# Side-chain requirements of a helical minibinder at an acidic, loop-rich site

A surface made largely of loops and rich in aspartate, glycine and proline poses an awkward chemical problem. It offers few large hydrophobic side chains, so a partner must engage carboxylates and exposed backbone that water already solvates well. The site studied here, on a plasmid pRiA4b Orf3-like domain-containing protein from Pseudomonadaceae, was of this kind. All structures and binding outcomes were computed, and none was tested experimentally.

Target sequence: MVKTVRLPKPAPDLLLLHIELKWITPTIWRRFAVPENITLGKLHHVIQVVMGWSDSHLHEFEIDGENYGMPDPDGWGPTVNPEARKTLIKALSGKRTFNYLYDFGDSWHHSIKVEKTLPAVACPQVPYCIDGANACPPEDVGGGPGYEDFLEAMANPDHPEHDDMVEWHGDAFDPAAFECERVNQWFKRIKV

Starting sequence of the 81-residue minibinder: MEEIRKRLREIKREMRRILRAAKEILEDLRKLIKEFYRRGEIDPEVWEDYQRVKYAAMFAYDKITQPYREFLEYKRRLLRR

The binder's second helix lay across the target's loops, while its first reached the region around target E161 and W168. At each step, a script made substitutions in the working design, meaning the best binder so far.

## 1. E73→K

Binder E73, in the second helix, rested against target P145. Its replacement by lysine was read as a probable large loss of predicted affinity, and the starting design was retained. The variant could not be placed reliably on the target. The contacts did not explain this, but added positive charge was evidently no guarantee of improvement at an acidic site.

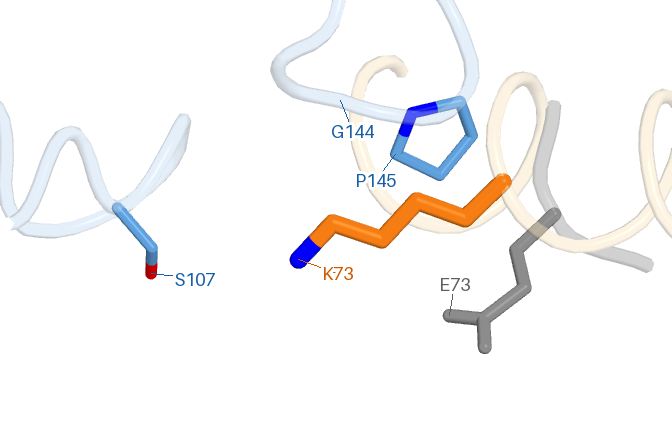
E73→K is laid onto the earlier design's pose near target S107, G144 and P145, with the old side chain gray, the new one orange and target residues blue. Each close-up shows one of several predicted models, with close polar atoms joined by dashes; the text goes by what most predictions agree on, which may be fewer bonds.

## 2. Y61→H

Binder Y61, in the second helix, lay against target S56, H57 and D140 and hydrogen-bonded to D140. According to the prediction, Y61→H made the binder better at holding the target, and it entered the working design.

Histidine kept the bond to D140 and added one to the backbone of target S56. Binder M58 also gained contact with target D55, and binder T65 with target D106. The smaller ring, with its two nitrogens, probably bridged the neighbouring loops more comfortably than tyrosine.

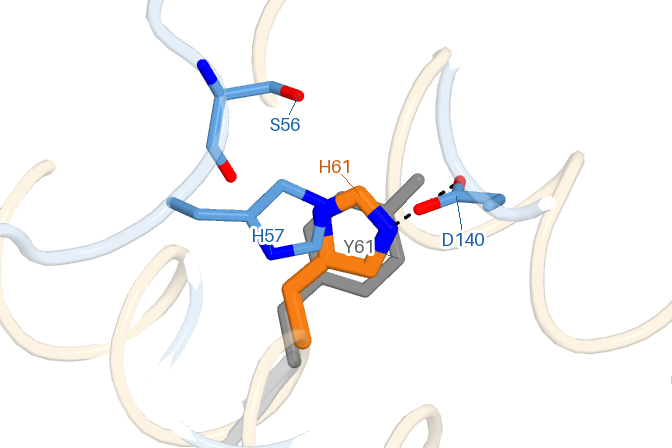
Y61→H is shown with target S56, H57 and D140.

## 3. Y55→D + E73→D

In the second helix, binder Y55 covered target L58, P71, D72 and P73, while binder E73 met target P145. Introducing both aspartates was predicted to lower binding sharply, and they were discarded.

Binder D73 still reached P145, but binder D55 only grazed target P73, and the salt bridge from binder R52 to target D74 disappeared. Exchanging an aromatic face for a carboxylate beside an acidic loop was a plausible cause, although neither substitution was tested alone.

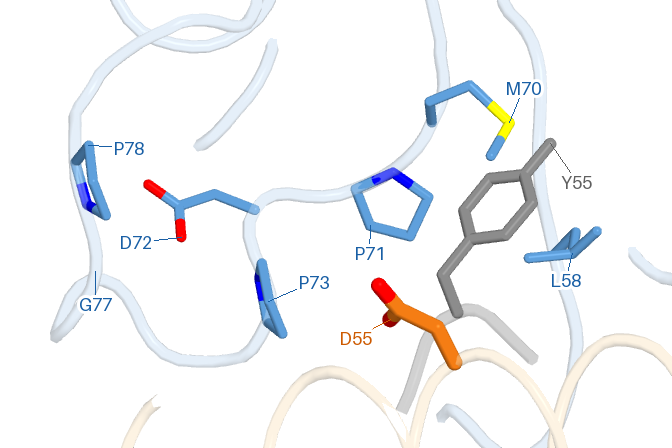
Y55→D is shown with target L58 and the loop residues M70 to P73.

## 4. R16→V + R76→S

Binder R16, in the first helix, leaned on target M165 and W168. Binder R76, in the second, touched target P145 and formed salt bridges with E148, D149 and E152. Per the model, this pair of substitutions probably impaired recognition severely, and it was not kept.

No dependable bound arrangement emerged. Serine could not have replaced arginine's charge pairing, and valine is a poor helix former, so either change may have contributed.

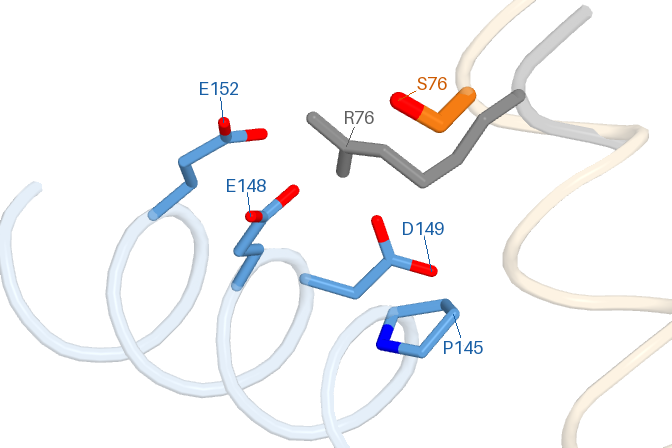
R76→S is laid onto the earlier design's pose beside target P145, E148, D149 and E152.

## 5. R16→L + L72→H

Binder R16 still lay against target M165 and W168, and binder L72, in the second helix, touched target G142. The computed result pointed to a gain in affinity, and both substitutions joined H61 in the working design.

L16 retained contact with W168, while H72 settled against target P145, G146 and D149 and hydrogen-bonded to D149. Binder K12 also gained contact with target M165, and binder Y68 with target V141. Leucine plausibly suited the tryptophan ring and histidine the carboxylate, but their contributions could not be separated.

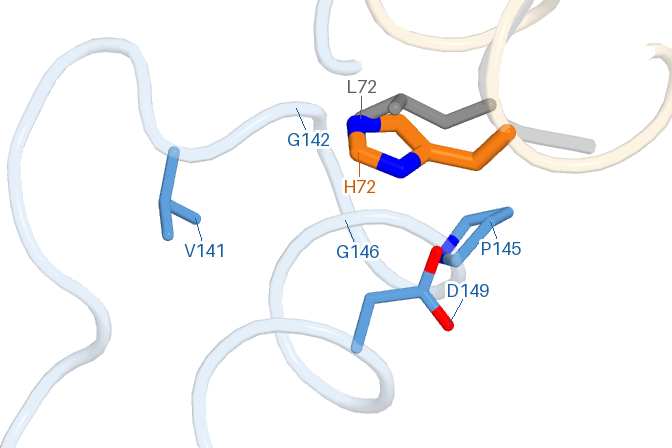
L72→H is shown with target V141, G142, P145, G146 and D149.

## 6. K23→H

Binder K23, in the first helix, made only glancing contact with target S54, S56, E139 and D140. According to the prediction, histidine made the binder no better or worse at holding the target, so lysine stayed. H23 likewise skimmed S54, S56 and D140, suggesting that neither side chain was engaged enough to matter much.

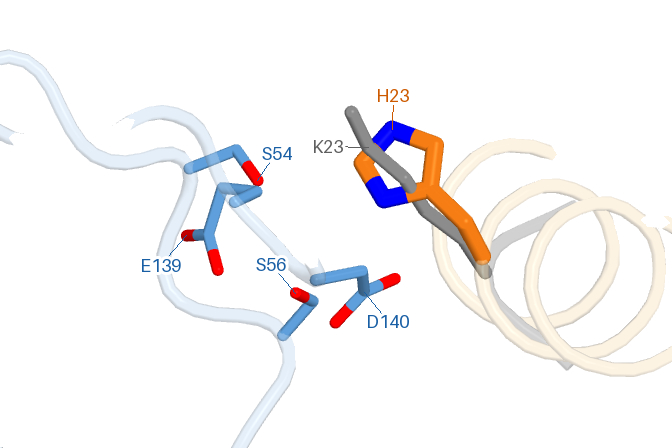
K23→H is shown with target S54, S56, E139 and D140.

## 7. L26→I + Y55→D

Binder L26, in the first helix, touched target S56, while binder Y55 lay over target L58 and P71 to P73. Introducing isoleucine and aspartate was predicted to lower binding greatly, and the working design stood.

The variant's placement was too uncertain to assign contacts. Y55→D had now appeared in two heavy losses, which cast suspicion on removing the aromatic ring without clearing the isoleucine.

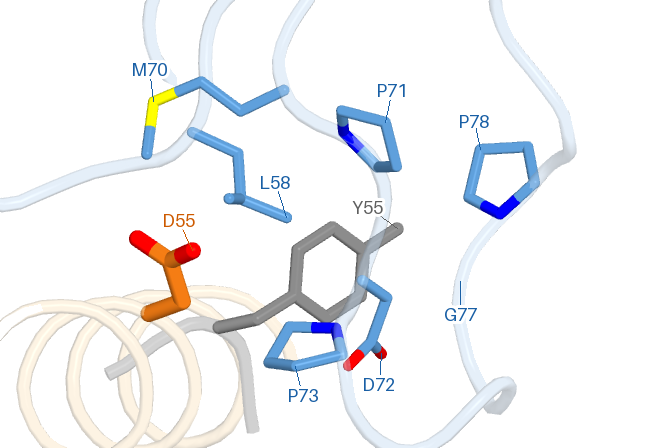
Y55→D is shown near target L58, M70, P71, D72 and P73.

## 8. T65→A

Binder T65, in the second helix, sat among target H57, D103, G105 and D106 and hydrogen-bonded to D103. Per the model, alanine probably impaired recognition severely, and threonine was retained.

A65 touched only G105. Because alanine generally favours helices, the loss more likely came from the missing hydroxyl and reduced packing than from a weakened binder helix.

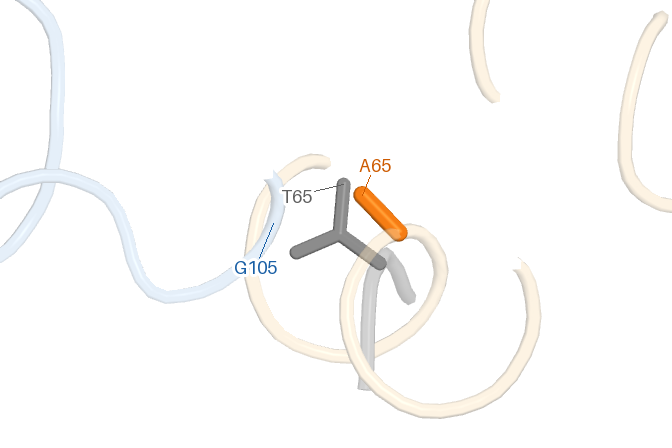
T65→A is shown beside target G105, with the old binder laid onto the new pose.

## 9. T65→S + H72→G

Binder T65 and H72 hydrogen-bonded to target D103 and D149, respectively. Their replacement by serine and glycine was read as a large loss of predicted affinity, and neither was carried forward.

The binder shifted on the target, with S65 merely brushing target G105 and G72 making no persistent contact. A new salt bridge from binder K54 to target D55 did not compensate. Threonine's methyl group may have helped position its hydroxyl, although glycine both removed the histidine contacts and could have loosened the helix.

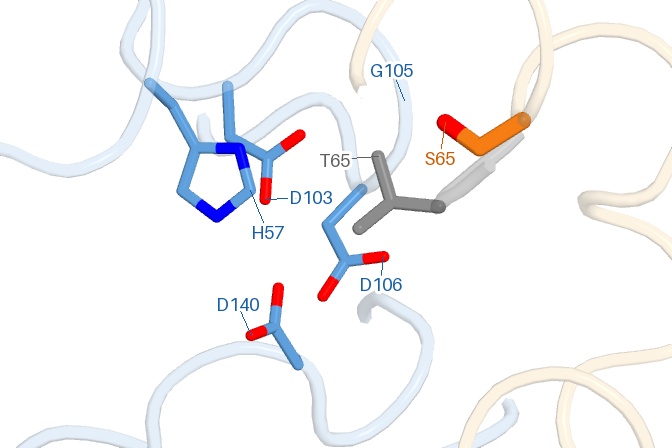
T65→S is shown with target H57, D103, G105, D106 and D140.

## 10. K12→R + F59→N

Binder K12, in the first helix, formed a salt bridge with target E161 and touched M165. Binder F59, in the second, rested on target L58. According to the prediction, the two substitutions made the binder far worse at holding the target, and both were dropped.

No trustworthy complex was obtained. Arginine preserved the charge, so lost hydrophobic cover for L58 was a tempting explanation, but the pairing left it unproven.

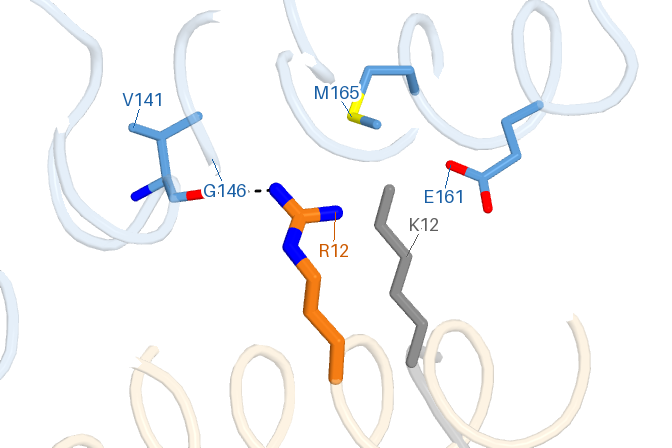
K12→R is shown with target V141, G146, E161 and M165.

## 11. D62→E

Binder D62, in the second helix, hydrogen-bonded to target H57 and the backbone of L58 and F104, despite lying near the like charge of target D103. Introducing glutamate was predicted to lower binding, so aspartate remained.

E62 kept the same partners, but contacts lapsed between binder T65 and target D106, and between binder H72 and target D149. The extra methylene may have preserved local bonding at the cost of the helix's fit further along.

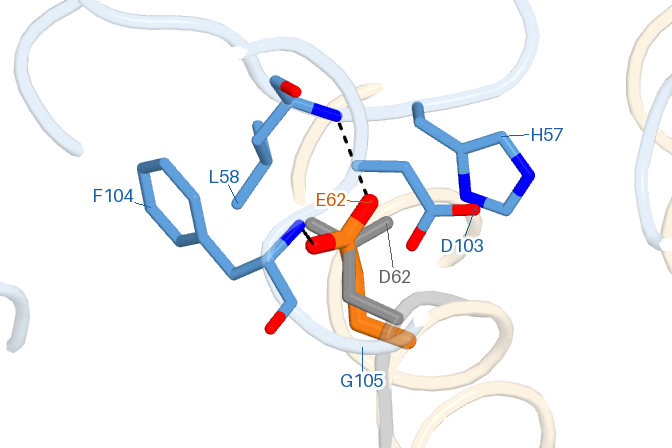
D62→E is shown with target H57, L58, D103, F104 and G105.

## 12. M58→K + H61→K

Binder M58, in the second helix, lay along target D55 to L58, and binder H61 linked the backbone of target S56 to D140. Per the model, the two lysines probably impaired recognition, and they were not adopted.

K58 nevertheless formed a salt bridge with target D55, while K61 formed one with D140 and hydrogen-bonded to S56, though no longer to its backbone. The new ion pairs perhaps failed to repay the cost of stripping water from one or both lysines.

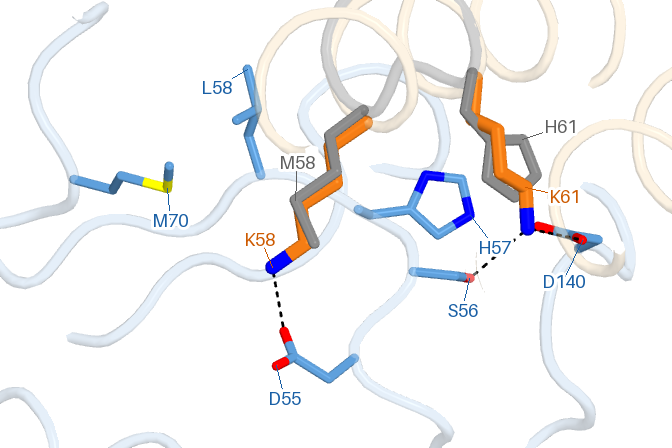
M58→K + H61→K is shown with target D55 to L58, M70 and D140.

## 13. R9→F

Binder R9, early in the first helix, lay against target E161. The computed result for phenylalanine suggested no real difference in affinity, and arginine was kept. F9 also touched E161, implying that this peripheral contact depended little on charge.

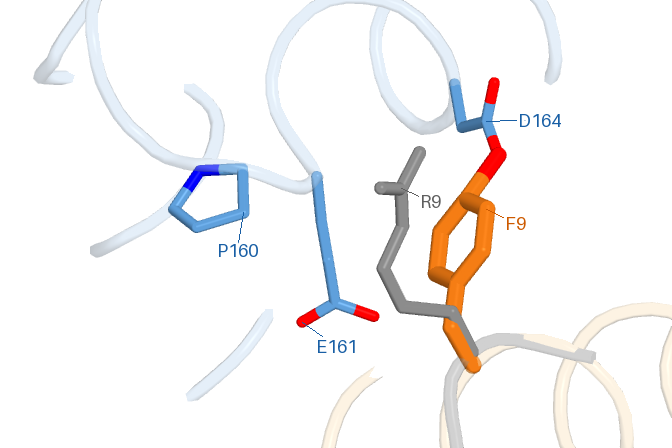
R9→F is shown with target P160, E161 and D164.

## 14. D62→P

Binder D62 tied together target H57 and the backbone of L58 and F104. According to the prediction, proline made the binder much worse at holding the target, and it was rejected.

The bound position could not be established with confidence. Proline removed the carboxylate and probably also distorted the helix in the middle of the interface.

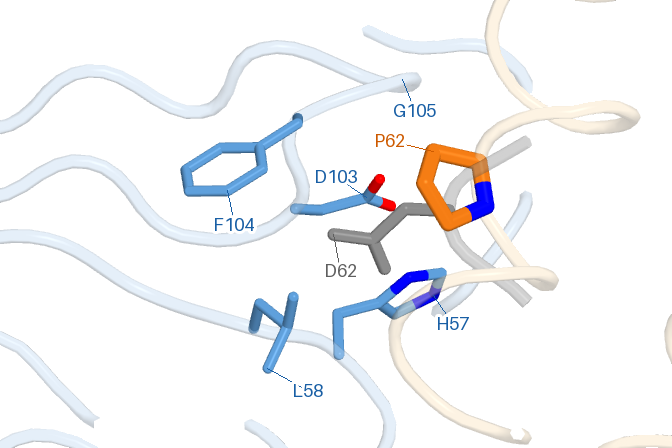
D62→P is shown with target H57, L58, D103, F104 and G105.

## 15. Q51→M

Binder Q51, in the second helix, scarcely reached target P73. Introducing methionine was predicted to leave binding intact, and the working design was unchanged. M51 made contact with target M70, but this nonpolar pairing was perhaps too peripheral to bring a net benefit.

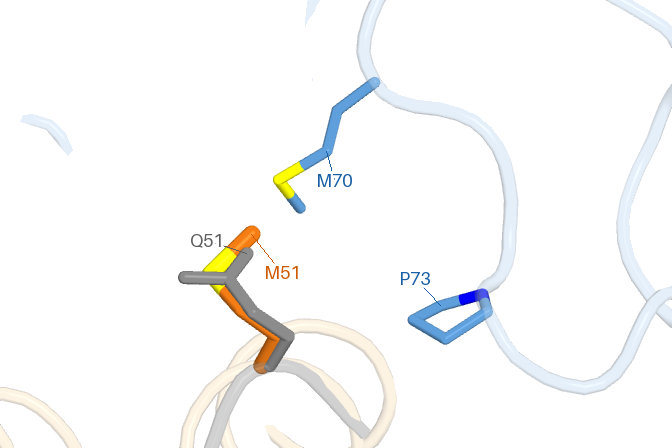
Q51→M is shown with target M70 and P73.

## 16. L26→F

Binder L26 rested against target S56. Per the model, phenylalanine probably impaired recognition, and leucine was retained. F26 still touched S56, so the contacts gave no clear explanation, although the rigid, bulkier ring may have fitted less well.

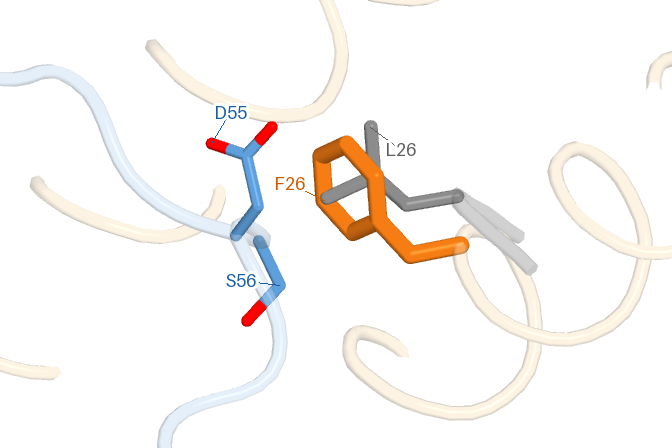
L26→F is shown with target D55 and S56.

## The resulting design and the preferences of the site

The best design overall was that of step 5, carrying R16→L + Y61→H + L72→H. It was predicted to bind far better than the starting design, and its interface was modelled with confidence.

Final sequence: MEEIRKRLREIKREMLRILRAAKEILEDLRKLIKEFYRRGEIDPEVWEDYQRVKYAAMFAHDKITQPYREFHEYKRRLLRR

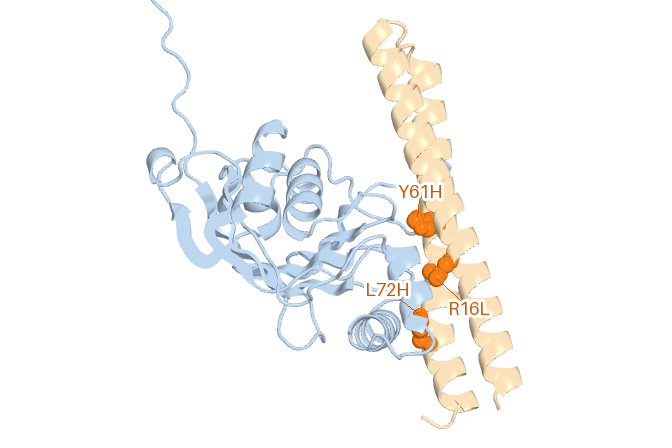
The whole final complex is shown with the target pale blue, the binder pale orange and the side chains that differ from the start as orange spheres.

The predictions favoured compact hydrogen-bonding side chains at the centre of the binder's second helix. Single substitutions supported histidine at 61 for target S56 and D140, aspartate at 62 for target H57 and nearby backbone, and threonine at 65 for target D103.

Evidence for the surrounding binder positions came mostly from pairs and was less certain. L16 against target W168 and H72 against target D149 were favoured together. The results also argued for keeping aromatic Y55 and F59 and nonpolar M58 around target L58, and R76 beside target E148 and D149. Binder positions 9, 23 and 51 tolerated the replacements tried without benefiting.

The predictions disfavoured lengthening the side chain or introducing proline at binder position 62, trimming 65, placing phenylalanine at 26 and reversing the charge at 73. Lysines at 58 and 61 together also fared worse despite forming salt bridges. Acidic as it was, this site appeared to reward well-fitted hydrogen bonds and preserved nonpolar contact more than added positive charge.